The target is a bacterial DUF952 domain-containing protein, possibly just one domain of the full chain. Its binding site is assembled from helices, loops and strands, and mixes nonpolar surface with histidines, charged side chains and exposed backbone.

Target sequence: MIYHDTSAAEWKAAQEKGQYEAASLPLEGFIHASADARQTEGVLQRYFAGQPNLVKLHIDESKLTHELKWELAPSVNEEFPHIYGPINLDAVVKVEPV

The binder is a nanobody, starting from this sequence: QVQLVESGGALVQPGGSLRLSCAASGFTFSLFSFRWYRQAPGKEREWVAYIDYFDGTTSYEDSVKGRFTISRDDARNTVYLQMNSLKPEDTAVYYCAKESLSYDDGDPDSWGQGTQVTVSS

A model of the two together, with the target as the first chain:
Amino acid sequence: MIYHDTSAAEWKAAQEKGQYEAASLPLEGFIHASADARQTEGVLQRYFAGQPNLVKLHIDESKLTHELKWELAPSVNEEFPHIYGPINLDAVVKVEPV
Amino acid sequence: QVQLVESGGALVQPGGSLRLSCAASGFTFSLFSFRWYRQAPGKEREWVAYIDYFDGTTSYEDSVKGRFTISRDDARNTVYLQMNSLKPEDTAVYYCAKESLSYDDGDPDSWGQGTQVTVSS
């Protein structure tokens, strides 16, 4: 199980489109995710200051249709999951408010 | 190559107004959310305002709600902060910040050199 924090509005738009795409996808080639609650908390503290209406997507890795790579983030010396394509909606098994 | 250039800071009287601008270049502006931060002398930098890239949703730190308005002009690659009813407590260097999409490589949000706002009592 891996996790991705996004806005409620982006998640709603993804459900209407049939897949989820983050802004990082066209720019970096992948969507950032987190392995657990500790990684998620660090991401929220560092990158989501003041952002309202967040949801956490719970993603079943075994259902992803695009490549998942675990890549080292040197600044924190941890591997983070990166999804190299859009997230198919059936891989999202739970959506909860942040 | 990413550049954020803040401008519009000035000395103003309490109760006055200012409009700060943040001219952005070197990246696809429409794909990023933006924040304003401020830092008063001897204090930590604090978040002030947020504007979302996806639907334009805004939010504000409690002490500036109703007085400050963040906005964006995607055609001009510019972020604004309209500051009304200014108080001496608003004196700080104000920074525009571009959201970082590289959540796990440790790069901080990009921001410029800041613009000084001074509200004299």

All structures and effects described here are expectations from a prediction model, not measurements, and real binding may differ. Residues are numbered sequentially along each chain, not by an antibody scheme.

At the start, the binder's CDR1 loop touches target Leu27 and the stretch from Tyr47 to Ala49. CDR2 covers the target helix bearing Ala9, Glu10 and Ala13, and the loop from Gly50 to Pro52. CDR3 reaches target His32, Tyr47 and His82. All mutations are on the binder.

Trial 1 puts valine in place of Asp52, arginine in place of Asp104 and methionine in place of Asp107. As far as predicted binding goes, the set is highly detrimental. Binder Asp52 had hydrogen-bonded to target Gln51, and Asp104 to target His32 and His82, while Asp107 only grazed the surface. The variant cannot be placed reliably, so blaming the charge reversal beside the histidines is only an inference.

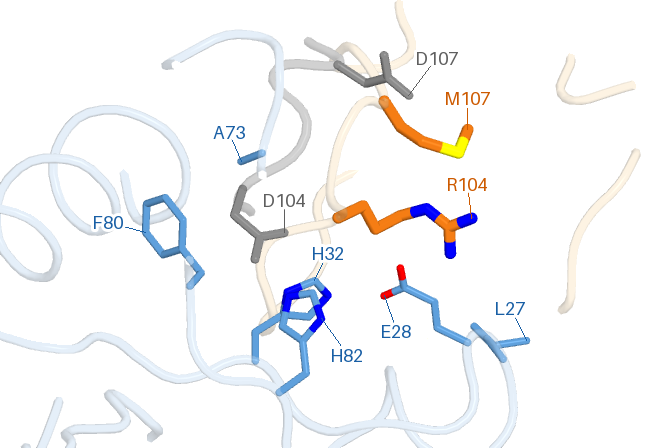
Arginine in place of Asp104 and methionine in place of Asp107, overlaid on the earlier pose near target His32 and His82, with old side chains gray, new ones orange and target residues blue. Dashes in these pictures mark polar contacts in a single prediction; the text counts only contacts that most of the models share.

Trial 2 has serine in place of Asp52, asparagine in place of Leu101 and tyrosine in place of Gly106: predicted binding is about level with the start. Ser52 lets go of target Gln51, and Asn101 trades target Ala23, Ser24 and His32 for Leu27. Tyr106 gives up a backbone bond to target Ser75 but lies against Arg46 and Val76. Gains and losses appear to cancel, and the starting design stays.

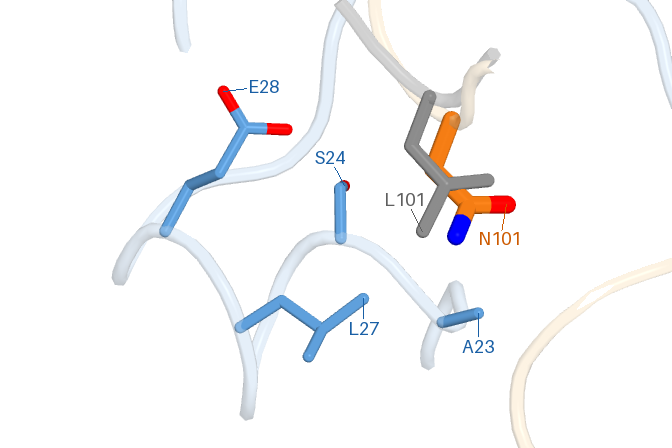
Asparagine in place of Leu101, beside target Ala23, Ser24 and Leu27.

In trial 3, with glutamate in place of Arg35 and tyrosine in place of Phe54, the binder is expected to bind far less readily. Arg35 had donated hydrogen bonds to the backbone of target Tyr47 and Ala49, which glutamate cannot do. Phe54 had rested on target Ala9, Glu10 and Ala13. No dependable pose emerges to show which change matters.

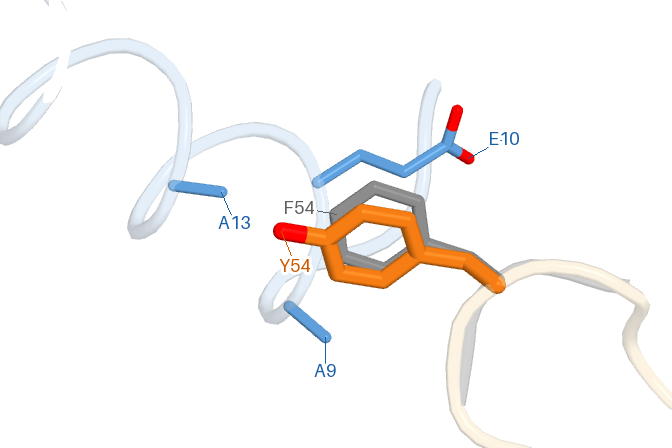
Tyrosine in place of Phe54, overlaid on the earlier pose by target Ala9, Glu10 and Ala13.

Trial 4 puts glycine in place of Arg35 and valine in place of Leu101. For modelled binding, the pair is very harmful. Glycine removes the side chain that reached the target backbone, and valine offers less reach toward target Ala23 and Ser24. These are plausible costs, but the variant's position is too uncertain to confirm them.

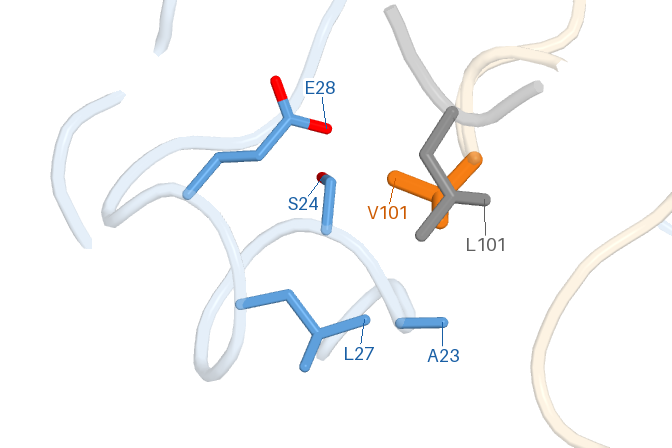
Valine in place of Leu101, beside target Ala23, Ser24 and Leu27.

Trial 5 has tyrosine in place of Leu31, methionine in place of Glu99 and glutamate in place of Asp104: predicted binding is up on the start. Tyr31 covers target Pro26 as well as Leu27. Met99 settles against target Tyr47, which the glutamate only brushed. Glu104 keeps the hydrogen bonds to target His32 and His82, adds packing against His32, and bonds through its backbone to target Arg46. Fuller packing probably helps, though no mutation can be singled out. All three carry forward.

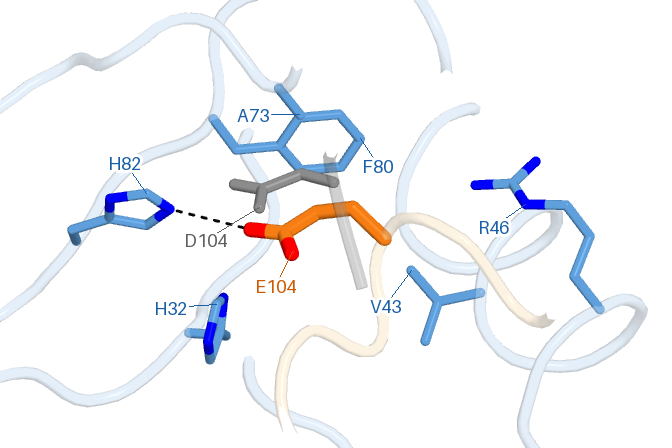
Glutamate in place of Asp104, among target His32, Arg46, Phe80 and His82.

In trial 6, with histidine in place of Phe54, tyrosine in place of Asp55 and asparagine in place of Thr58, the binder is predicted to engage much less readily. Phe54 and Asp55 had both touched target Ala9, while Thr58 hardly reached target Pro52. A polar ring may suit the helix's alanines poorly, but there is no trustworthy pose to check.

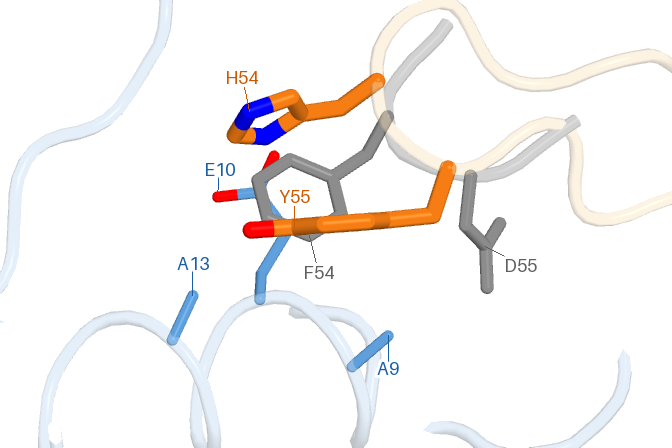
Histidine in place of Phe54 and tyrosine in place of Asp55, by target Ala9, Glu10 and Ala13.

Trial 7 puts leucine in place of Tyr31, glutamine in place of Glu104 and tryptophan in place of Gly106. In terms of computed binding, this is strongly detrimental. Leu31 loses target Pro26, and Gln104 keeps a hydrogen bond to target His32 but not His82. Trp106 spreads over target Gly42, Val43, Arg46 and Val76 without rescuing the design. One reading is that the histidines prefer a carboxylate to a neutral amide.

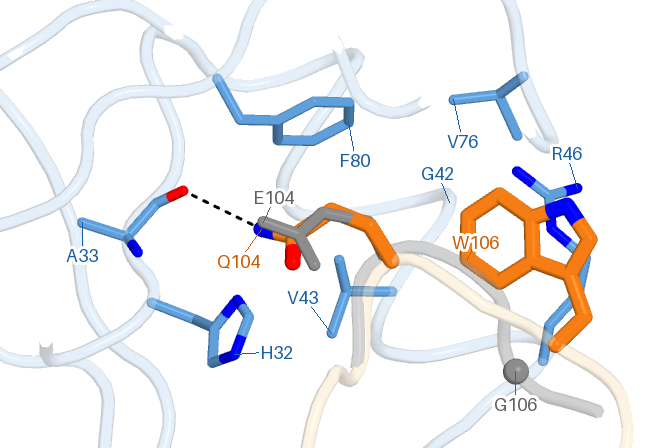
Glutamine in place of Glu104 and tryptophan in place of Gly106, near target His32, Arg46 and Val76.

Trial 8 has phenylalanine in place of Tyr31, glycine in place of Arg35 and valine in place of Leu101: expected binding is down against the best design so far. Phe31 still covers target Pro26 and Leu27. The likelier costs are at Gly35, which loses the bonds to the target backbone, and Val101, which loses target Ala23 and His32. That agrees with trial 4.

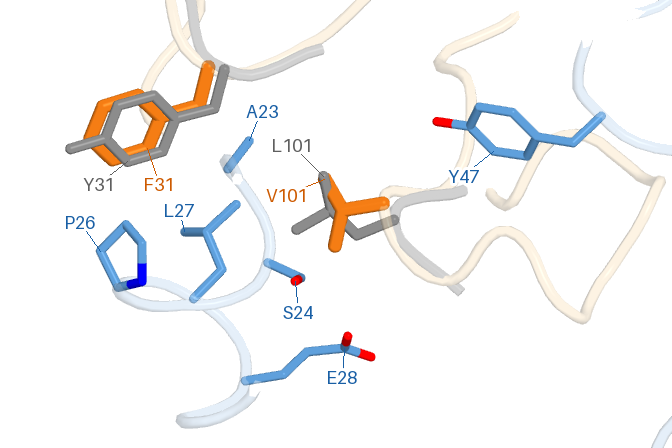
Valine in place of Leu101 and phenylalanine in place of Tyr31, near target Ser24, Pro26 and Leu27.

In trial 9, with leucine in place of Tyr50 and proline in place of Tyr103, the binder is predicted to bind more readily. Leu50 lies against target Gly50 and Gln51, and binder Asp52 takes over hydrogen bonding to that glutamine. Pro103 still touches target His32, Val43 and Tyr47, but gives up His4, Phe48 and the tyrosine's hydrogen bonds. The contacts alone do not explain the gain; proline may stiffen CDR3 in a useful shape. Both mutations are kept.

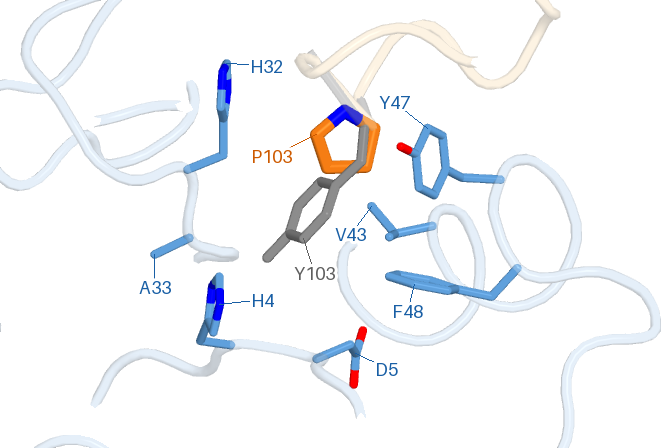
Proline in place of Tyr103, among target His4, His32, Val43 and Tyr47.

Trial 10 puts leucine in place of Phe54, methionine in place of Asp55 and aspartate in place of Glu104. As for predicted binding, the combination is severely damaging, and it leaves no reliable pose. Aspartate did reach both target histidines in the starting design, so disturbed packing around target Ala9 is a reasonable suspect, although the shorter acid may contribute.

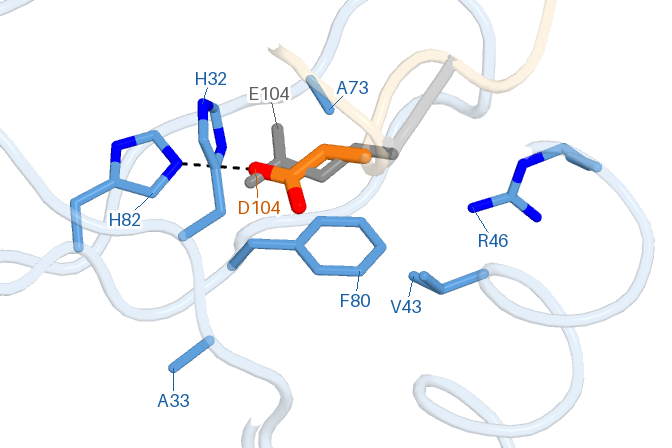
Aspartate in place of Glu104, near target His32, Phe80 and His82.

Trial 11 has serine in place of Arg35, glutamate in place of Ser100 and isoleucine in place of Pro103: modelled binding falls far below the best design so far. All three original residues had contacted target Tyr47, and the new contacts cannot be established. Serine is probably too short to replace arginine's bonds, and CDR3 may also change shape.

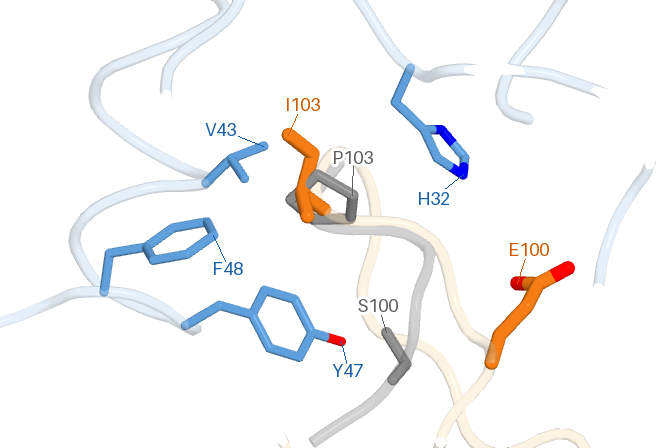
Isoleucine in place of Pro103 and glutamate in place of Ser100, near target His32, Val43 and Tyr47.

In trial 12, with lysine in place of Gly106, phenylalanine in place of Pro108 and leucine in place of Asp109, the binder is expected to bind more readily. These positions had offered little contact. Now Lys106 touches target Val76 and bonds through its backbone to target Ser75, while Phe108 leans on target Arg46 and Tyr47, both natural partners for an aromatic ring. Leu109 makes no lasting contact. The wider footprint plausibly explains the gain, and all three carry forward.

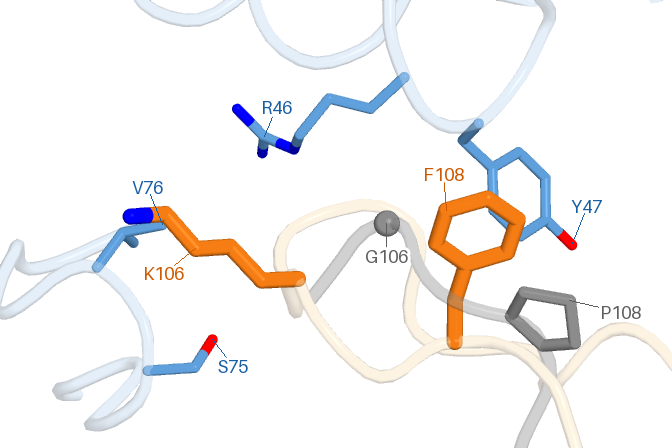
Lysine in place of Gly106 and phenylalanine in place of Pro108, with the old binder overlaid on the new pose, by target Arg46, Tyr47, Ser75 and Val76.

Trial 13 puts isoleucine in place of Phe54, valine in place of Thr57 and asparagine in place of Ser102. For computed binding, the set is highly unfavorable. Val57 keeps target Pro52, and Asn102 gains packing against target His32. Ile54, however, retains only target Glu10, suggesting that a branched side chain cannot span the helix as the phenyl ring does. Contacts elsewhere also go, including binder Asp52's bond to target Gln51.

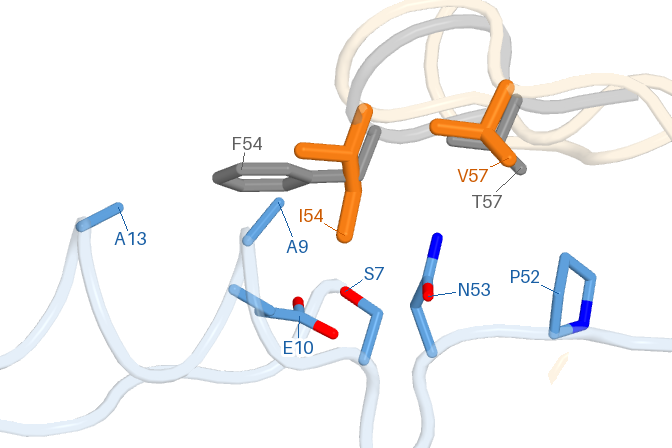
Isoleucine in place of Phe54 and valine in place of Thr57, near target Ala9, Glu10, Ala13 and Pro52.

Trial 14 has arginine in place of Tyr53 and phenylalanine in place of Leu101: predicted binding is down from the best design so far. Arg53 replaces tyrosine's hydrogen bond and packing at target Glu10 with a salt bridge. Phe101 keeps leucine's contacts and adds target Glu28. The contacts give no clear reason for the decline, though binder Tyr31 does lose target Ala23.

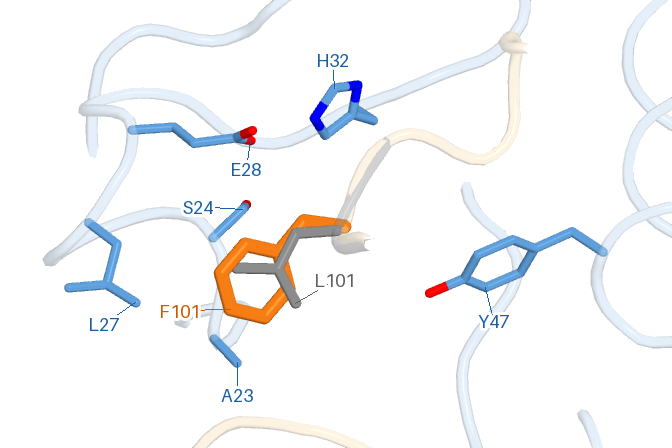
Phenylalanine in place of Leu101, among target Ala23, Leu27, Glu28 and His32.

In trial 15, with lysine in place of Tyr31 and lysine in place of Glu104, the binder is modelled as binding far less readily. No credible pose results. Presumably the ring over target Pro26 and Leu27 is missed, or a positive charge is unwelcome at target His32 and His82, as trial 1 suggests.

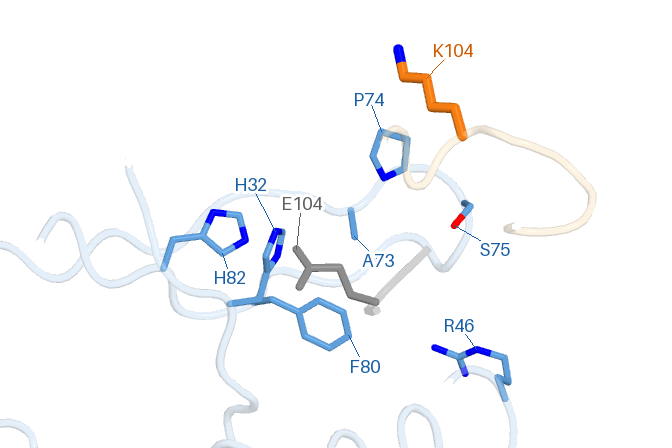
Lysine in place of Glu104, overlaid on the earlier pose near target His32, Arg46 and His82.

Trial 16 puts arginine in place of Phe54, asparagine in place of Ser59 and leucine in place of Pro103. As far as expected binding goes, these are detrimental. Asn59 preserves the bond to the backbone of target Gly50, and Leu103 adds target Phe48. Arg54 forms a salt bridge with target Glu10 but leaves Ala9 and Ala13. Losing that packing, or proline's rigidity, may outweigh the additions.

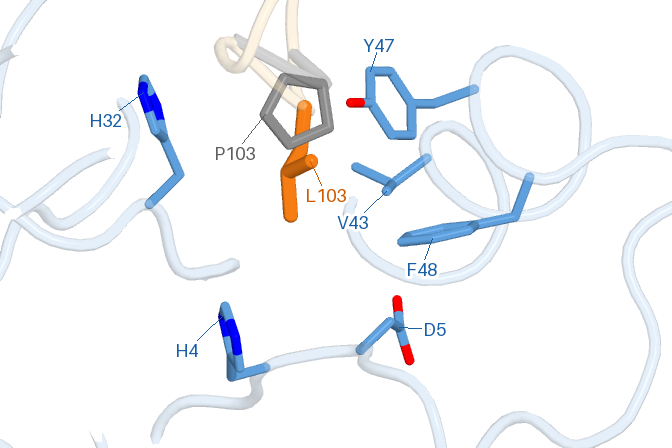
Leucine in place of Pro103, among target His32, Val43, Tyr47 and Phe48.

The best design overall is that of trial 12, which includes the mutations of trials 5 and 9 and is predicted to bind far better than the start.

Final sequence: QVQLVESGGALVQPGGSLRLSCAASGFTFSYFSFRWYRQAPGKEREWVALIDYFDGTTSYEDSVKGRFTISRDDARNTVYLQMNSLKPEDTAVYYCAKMSLSPEDKDFLSWGQGTQVTVSS

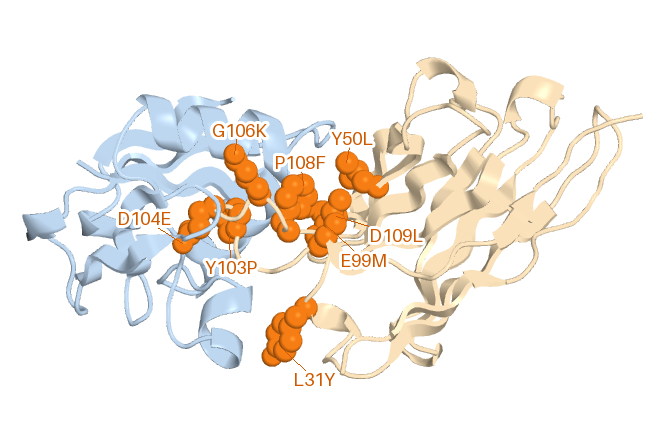
The whole final complex, with the target pale blue, the binder pale orange and side chains that differ from the start as orange spheres.

Because mutations came in groups, the lessons for single positions are inferences. In CDR3, the predictions favor an acid at 104, glutamate in the best design, bridging target His32 and His82. They favor nonpolar residues at 99, 103 and 108 around target Tyr47, with binder Leu101 against target Ala23 and Ser24, and binder Lys106 beside target Ser75 and Val76. In the other loops, they favor an aromatic ring at 31 over target Pro26 and Leu27, arginine at 35 for the target backbone, leucine at 50 against target Gly50 and Gln51, and binder Tyr53 and Phe54 on the helix around target Glu10.

The predictions argue against a neutral or positive side chain at binder position 104, and against replacing binder Arg35 or Phe54, since every variant that does so fares worse. They also discourage trading aromatic packing for a salt bridge to target Glu10.